# Nanobody mutants against tetratricopeptide repeat protein 28

The target is tetratricopeptide repeat protein 28 from Pleocyemata, possibly a single domain of it: MSSLRAISVAAVTPSRTGAADAVSYMQQDLAVAKSLGDIAGECRAHGNLGSAYFSKGNYKEALTSHRYQLVLAMKCKDTQAAASALTSLGKWTQ

The starting nanobody, numbered sequentially along its chain, is: QVKLEESGGGLVQAGGSLRLSCAASGRTFSNYLFGWFRQTPGKERELVAAIIVVGGSTHYADSVKGRFTISRDNAKSTVYLQMNSLKPEDTAVYYCAAFPAETMGAYWGPGTQVTVSS

Computed backbone of the complex, before any changes:
């Protein structure tokens, strides 16, 4: 509860200072990274979204997010990020 | 479609070595990530080693660093896992997986059993 309001106050635009959930905040981060062409930021945002979706029980969305994380990690040649994505994907594909 | 087939599993004594092979056939893509995973009953599947074909970058789980080596034979479309200094805790079903850069799909082999006796 307080973390969502703190995130809302610290992270979102002034016109929307009410409560926001972690997924909405991370989706804004993803949109910003995309608009800036920040591939590493986009990769990180998808990883965070995947974890958030999994915590909410949204397993289809979690799987999709971690697949995007993997693709972008390969593009950046970031084997640590790729391994993180693979770890999450390995759990889900059971 | 990509078909993966693991081989080289079996029973080996602690301290011994095995070499797993993962033969890929079917469609080819410009770049892949190949991974070796393992799973024991009652536990989650874990990443053991990975290689990105273009550039040759590798990654290893901490539990296997210095003992296992992932490699690729460009001519044979085959990925290997050389496993040295095997321990009983390395006992698992080992899976090969391929993640082409061009698709959101993943391709998995049927797995091969590795059993390390003390």
């Amino acid at each position: 509860m307080s973390s969502l309001r703190a995130i809302s106050v610290a992270a979102v635009t002034p016109s929307r200072t009410g409560a926001a959930d972690a997924v909405s905040y991370m989706q804004q981060d993803l949109a910003v990274a995309k608009s800036l062409g920040d591939i590493a930021g986009e990769c990180r945002a998808h990883g965070n979204l995947g974890s958030a979706y999994f915590s909410k029980g949204n397993y289809k969305e979690a799987l999709t997010s971690h697949r995007y994380q993997l693709v972008l990690a390969m593009k950046c040649k970031d084997t640590q990020a790729a391994a993180s994505a693979l770890t999450s994907l390995g759990k889900w594909t059971q | 479609q990509v078909k993966l087939e693991e081989s080289g599993g079996g029973l080996v004594q602690a301290g011994g070595s095995l070499r797993l092979s993962c033969a890929a056939s079917g469609r080819t893509f410009s770049n892949y990530l190949f991974g070796w995973f393992r799973q024991t009953p009652g536990k989650e599947r874990e990443l053991v080693a990975a290689i990105i074909v273009v550039g040759g970058s590798t990654h290893y789980a901490d539990s296997v660093k210095g003992r296992f080596t992932i490699s690729r034979d460009n001519a044979k479309s085959t990925v290997y896992l050389q496993m040295n200094s095997l321990k009983p805790e390395d006992t698992a079903v080992y899976y090969c997986a391929a993640f082409p850069a061009e698709t959101m799909g993943a391709y998995w082999g049927p797995g091969t059993q590795v059993t390390v006796s003390s």

All structures and binding effects described here are computed, and none has been measured.

1. The first mutant makes two changes to the nanobody, L33->D in CDR1 and A50->V in CDR2. The starting design has no reliable placement on the target, so neither old residue has known partners. Predicted affinity falls, and the starting design stays. The mutant cannot be placed reliably either, so contacts offer no explanation.

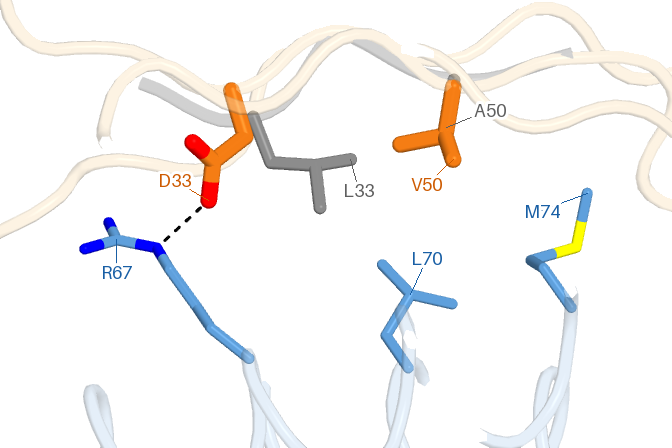
L33->D and A50->V near target R67, L70 and M74, with the old binder laid onto the new pose; old side chains are gray, new ones orange and target residues blue. Here and below, any dashes link polar atoms that lie close in one sampled model; a bond that most other predictions lack is treated as absent in the text.

2. The change is L33->F, at the same CDR1 leucine with no known partners. The modelled interaction gets stronger, and this becomes the best design so far. The nanobody now has a defined position, with F33 resting against target L70 and M74. A broad aromatic ring plausibly suits these greasy helix side chains.

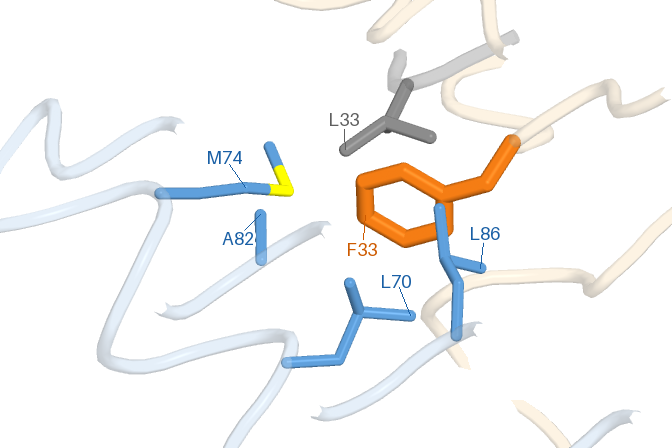
L33->F with target L70, M74, A82 and L86.

3. In CDR2, I52->S replaces an isoleucine that leans on target T79. The result is a predicted loss, and I52 stays. The model is no longer sure where the nanobody sits. Serine is short and polar, and probably cannot cover the threonine as a branched hydrocarbon does.

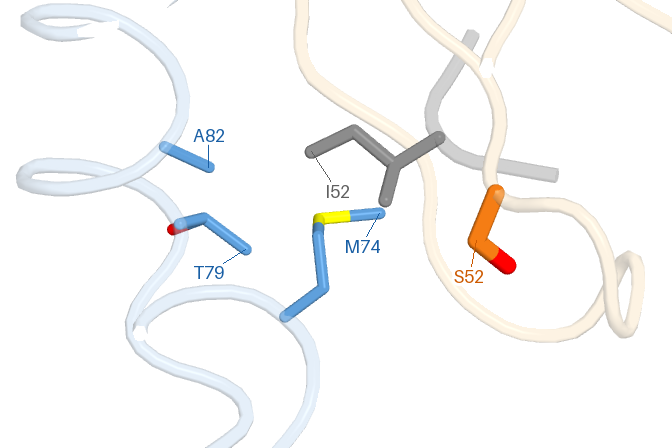
I52->S with target M74, T79 and A82.

4. Two CDR3 changes come together, F99->Y and M104->Y. F99 lies against target L86 and L89, and M104 against target T64 and R67. Predicted affinity drops, so both are discarded. No dependable binding mode remains. A hydroxyl may be unwelcome beside the leucines, or a rigid ring may fit poorly where flexible methionine was; this mutant cannot separate the two.

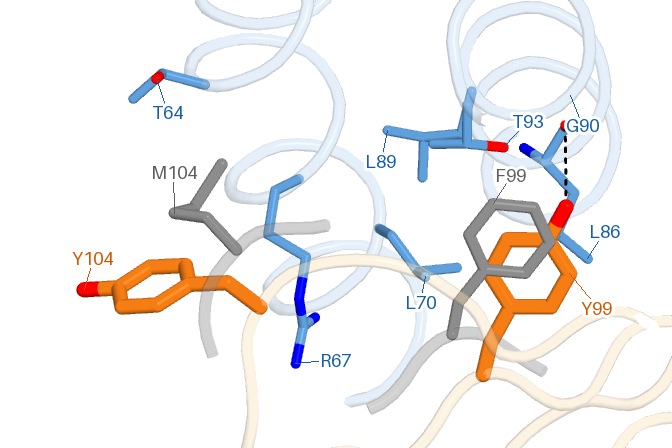
F99->Y and M104->Y with target T64, R67, L70, L86, L89, G90 and T93.

5. This mutant combines F33->M with S57->V in CDR2. F33 contacts target L70 and M74, while S57 only grazes target T79. Predicted affinity is about level, and the best design so far keeps its place. M33 holds the same partners and adds target L86, and V57 settles against T79. In the nanobody's framework, R45 gains a hydrogen bond to target T93 but leaves target Q94, and W108 loses its hydrogen bond to T93. These gains and losses may simply cancel.

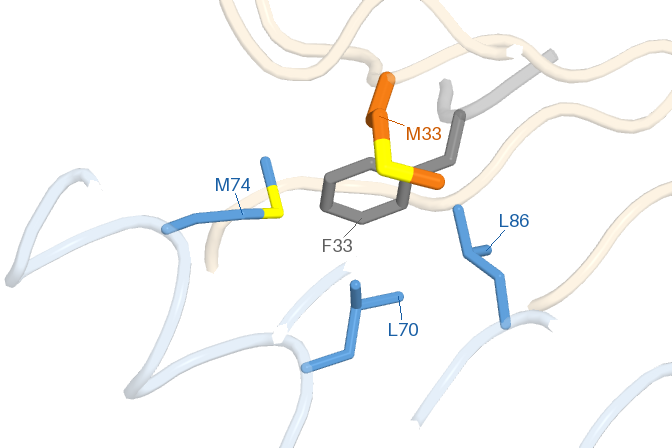
F33->M with target L70, M74 and L86.

6. Next, F99->Y is paired with its CDR3 neighbor, P100->L. F99 covers target L86 and L89, and the backbone of P100 makes a hydrogen bond to target R67. The modelled interaction gets much weaker, and the pair is dropped. The nanobody's position becomes uncertain. Proline restricts a loop's shape, so removing it may loosen the backbone that meets R67, though the tyrosine could share the blame.

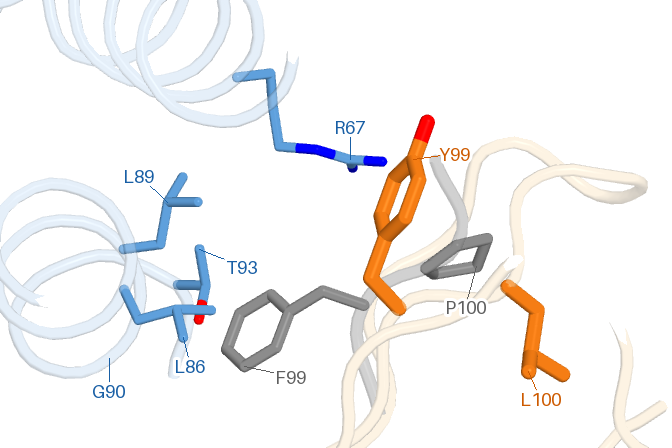
F99->Y and P100->L with target R67, L86, L89, G90 and T93, the mutant laid onto the earlier design's pose.

7. Glutamine goes in at two places, H59->Q in CDR2 and T103->Q in CDR3. H59 rests on target A83, and T103 hydrogen-bonds through its backbone to target R67. There is a large predicted loss, and neither change is kept. The complex cannot be modelled with confidence. Glutamine lacks both histidine's flat face and threonine's branching near the backbone, and either could matter.

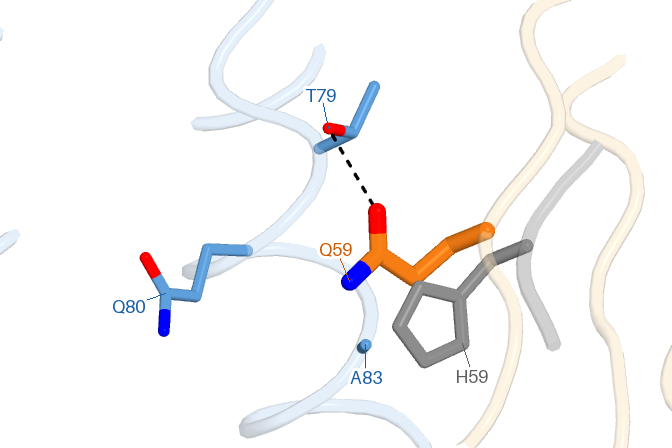
H59->Q with target T79, Q80 and A83.

8. With A50->Q, a longer polar side chain replaces a CDR2 alanine that just brushes target L86. Predicted affinity is essentially unchanged, and the alanine stays. Q50 hydrogen-bonds to the backbone of target T79 and A83 and presses against A82, A83 and L86, while the nanobody's M104 gains a backbone hydrogen bond to target R67. The cost of pulling an amide out of water may offset these new contacts.

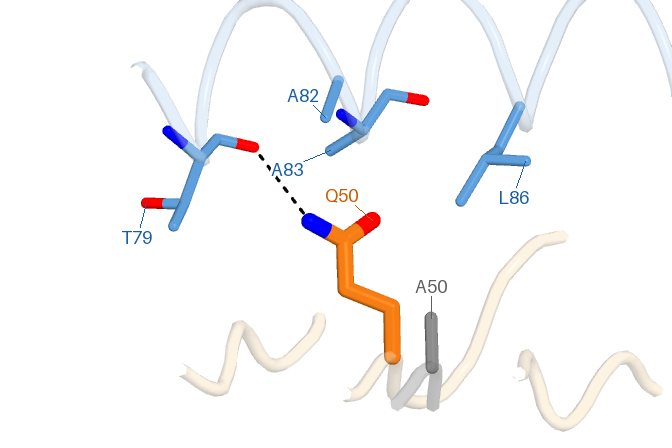
A50->Q with target T79, A82, A83 and L86.

9. The change G105->V adds a side chain to a CDR3 glycine in faint contact with target R67. The mutant is inferior by the score and is set aside. Its placement on the target is unreliable. Glycine allows backbone angles that valine resists, so the loop may need that freedom, or may just lack room here.

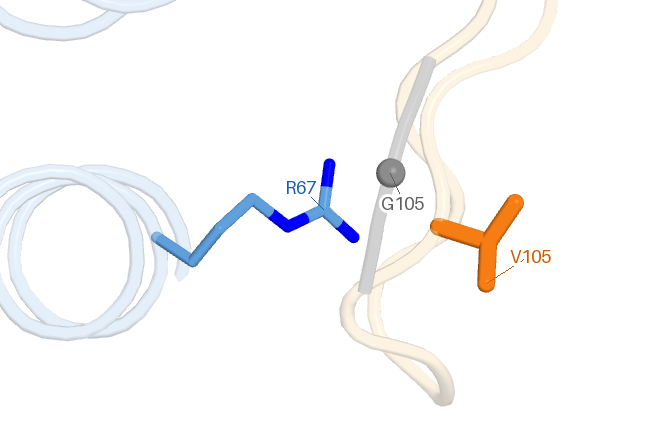
G105->V with target R67.

10. This mutant carries A101->G and T103->M, both in CDR3. A101 lightly touches target R67 and V71, and the backbone of T103 bonds to R67. Predicted affinity falls sharply, and the best design so far stands. No trustworthy pose emerges. Both changes could make the loop floppier where it meets the arginine, but neither is tested alone.

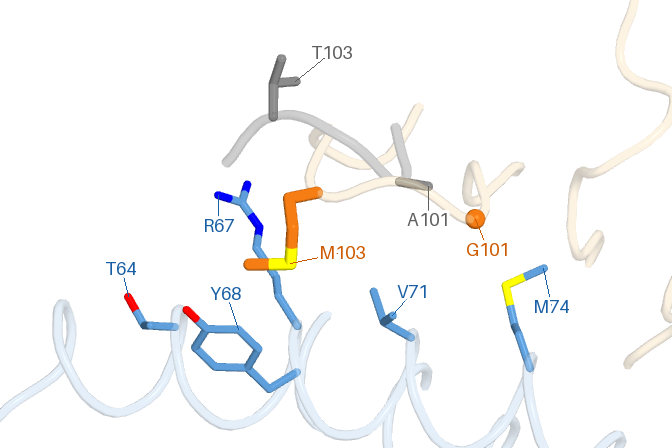
A101->G and T103->M with target T64, R67, Y68, V71 and M74.

11. Here F33->L restores the original CDR1 residue, and A106->L enlarges one in CDR3. F33 sits against target L70 and M74, and A106 against target T93. The modelled interaction gets much stronger, and this becomes the best design so far. L33 contacts target M74 and L86, and L106 takes over target L86 and L89 from the nanobody's F99, which now lies against target R67. The nanobody's I52 and V54 both reach target K77, while T103 gives up its bond to R67. Since this mutant differs from the weaker starting design only at position 106, the gain over the start belongs to L106. It probably fills the space beside the target's leucines better than alanine can.

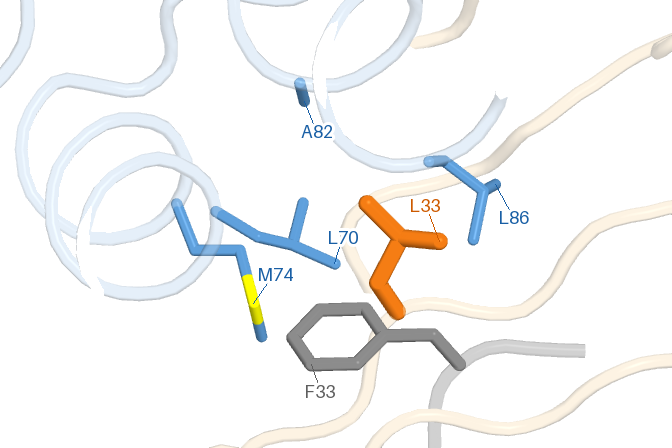
F33->L with target L70, M74, A82 and L86.

12. The changes are Y32->S in CDR1 and A101->Y in CDR3. Y32 skims target M74, and A101 sits snugly against it. A large predicted loss follows, and the pair is rejected. S32 still skims M74 and Y101 still contacts it. Elsewhere in the nanobody, F99 gains target L89 and V54 loses target K77. These modest shifts hardly explain so large a drop, though a bulky ring at 101 might crowd the interface.

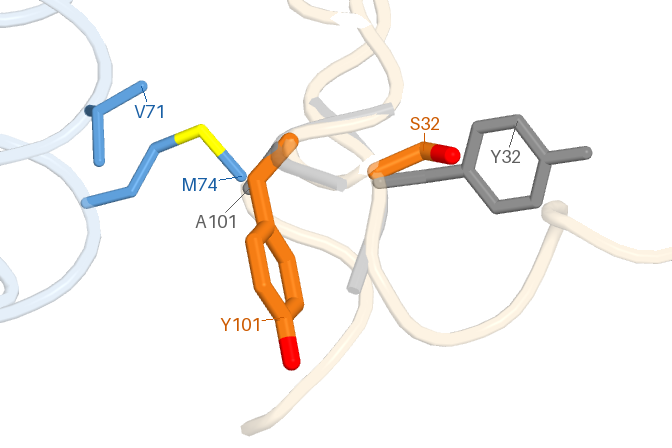
Y32->S and A101->Y with target V71 and M74.

13. Now Y32->S is made alone, removing the ring that skims target M74. Predicted affinity holds about steady, and Y32 is retained. Serine keeps the same faint touch, while the nanobody's F99 gains target L89 and A101 loses M74. The ring at 32 seems dispensable, which points to A101->Y as the main cause of the previous mutant's loss.

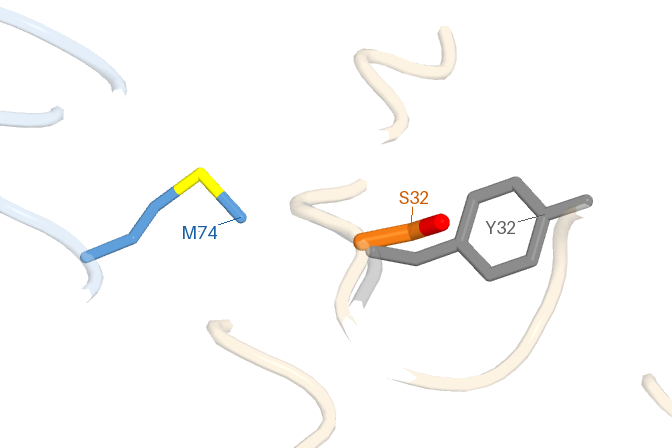
Y32->S with target M74.

14. Two CDR1 changes are combined, F29->L and L33->F. F29 has no lasting contact with the target, while L33 touches target M74 and L86. The mutant is far inferior by the score and is not carried forward. L29 also stays clear of the target, and F33 adds target L70 and A82 to the old partners. However, the nanobody's E44 loses its salt bridge to target K91, L47 leaves target L86, and V54 leaves target K77. The ring that helped beside A106 may now push the nanobody out of position, or L29 may support CDR1 less well.

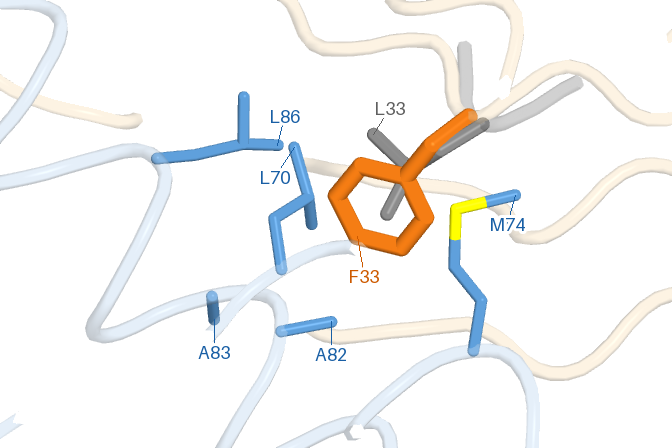
L33->F with target L70, M74, A82, A83 and L86.

15. The change F34->V shrinks a CDR1 residue that makes no persistent contact with the target. The modelled interaction weakens, so F34 stays. V34 does not reach the target either, but the nanobody's N31 gains target M74, L33 gains target L70 and A82, and V54 loses target K77. The effect looks indirect: this position usually points into the nanobody's core, where a smaller side chain could let the loops shift.

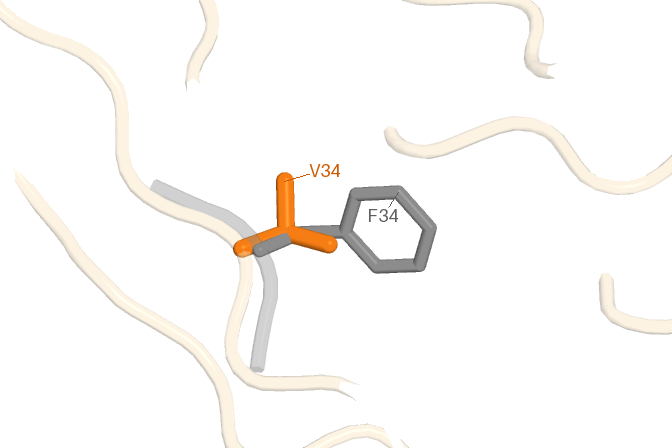
F34->V, with no target residue close enough to be drawn.

16. This mutant joins L33->F with A101->Y. Both old residues touch target M74, and L33 also touches target L86. Predicted affinity falls steeply, and neither change is adopted. The model cannot settle on a binding mode. Adding two rings around the same methionine may overfill the site, consistent with the earlier result for Y101.

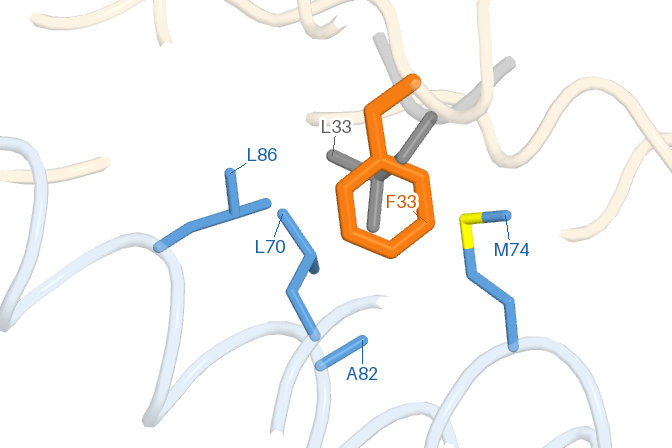
L33->F with target L70, M74, A82 and L86.

17. Here L33->F accompanies M104->R in CDR3. L33 contacts target M74 and L86, while M104 lies along target R67, Y68 and V71 and hydrogen-bonds to R67 through its backbone. The outcome is a large predicted loss, leaving the best design so far in place. The nanobody's placement is again uncertain. R104 would bring a positive charge next to the target's own arginine, a likely source of repulsion, although F33 may contribute too.

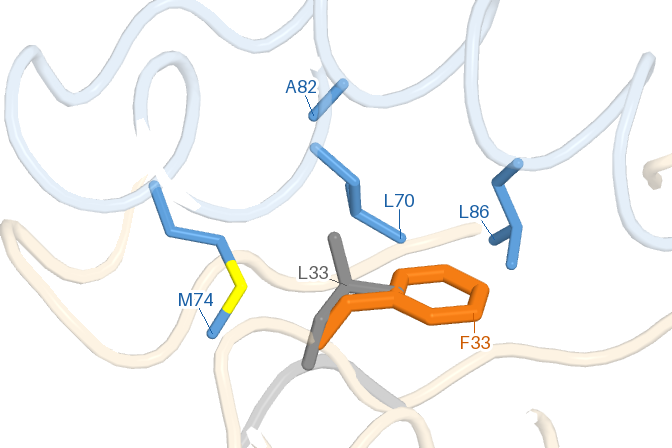
L33->F with target L70, M74, A82 and L86, the mutant laid onto the earlier design's pose.

The best design overall is mutant 11, which differs from the start only by A106->L and has a confidently modelled interface and much higher predicted affinity: QVKLEESGGGLVQAGGSLRLSCAASGRTFSNYLFGWFRQTPGKERELVAAIIVVGGSTHYADSVKGRFTISRDNAKSTVYLQMNSLKPEDTAVYYCAAFPAETMGLYWGPGTQVTVSS

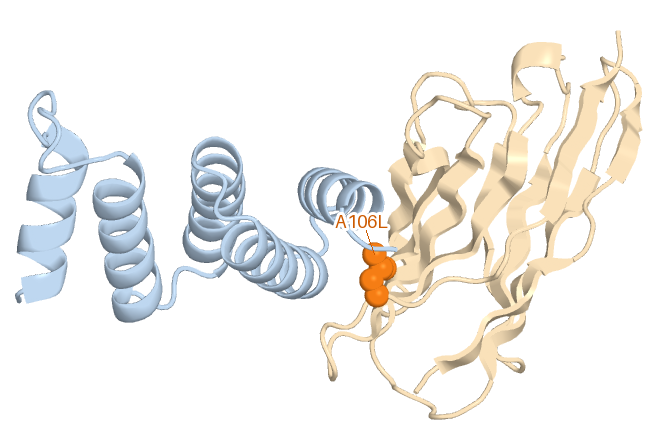
The whole final complex, with the target in pale blue, the nanobody in pale orange and the side chain that differs from the start as orange spheres.

For this target, the predictions favor nonpolar side chains of the right size along its helices. The clearest case is leucine at nanobody position 106, against target L86 and L89. The nanobody's L33, F37 and L47 also gather around L86, and F37 and W108 cover target G90. On the neighboring helix, target R67, L70, V71 and M74 meet the nanobody's aromatic F99, with small A101 beside M74 and flexible, uncharged M104 along R67, Y68 and V71.

From CDR2, the branched I52 covers target M74, K77 and T79, V54 leans on K77, and H59 rests on A83. The polar anchors are the salt bridge from nanobody E44 to target K91 and the hydrogen bond from the backbone of M104 to target R67.

The predictions argue against serine at nanobody position 52, valine at 34 or 105, and tyrosine at 101. Tyrosine at 99, tyrosine or arginine at 104, and replacements of H59, P100 or T103 are suspect, but are only seen alongside other changes. Position 33 seems to depend on context: phenylalanine brings a predicted gain with A106, yet every mutant pairing it with L106 fares much worse, always with another change present. Extra contacts alone, like those of Q50, need not raise predicted affinity.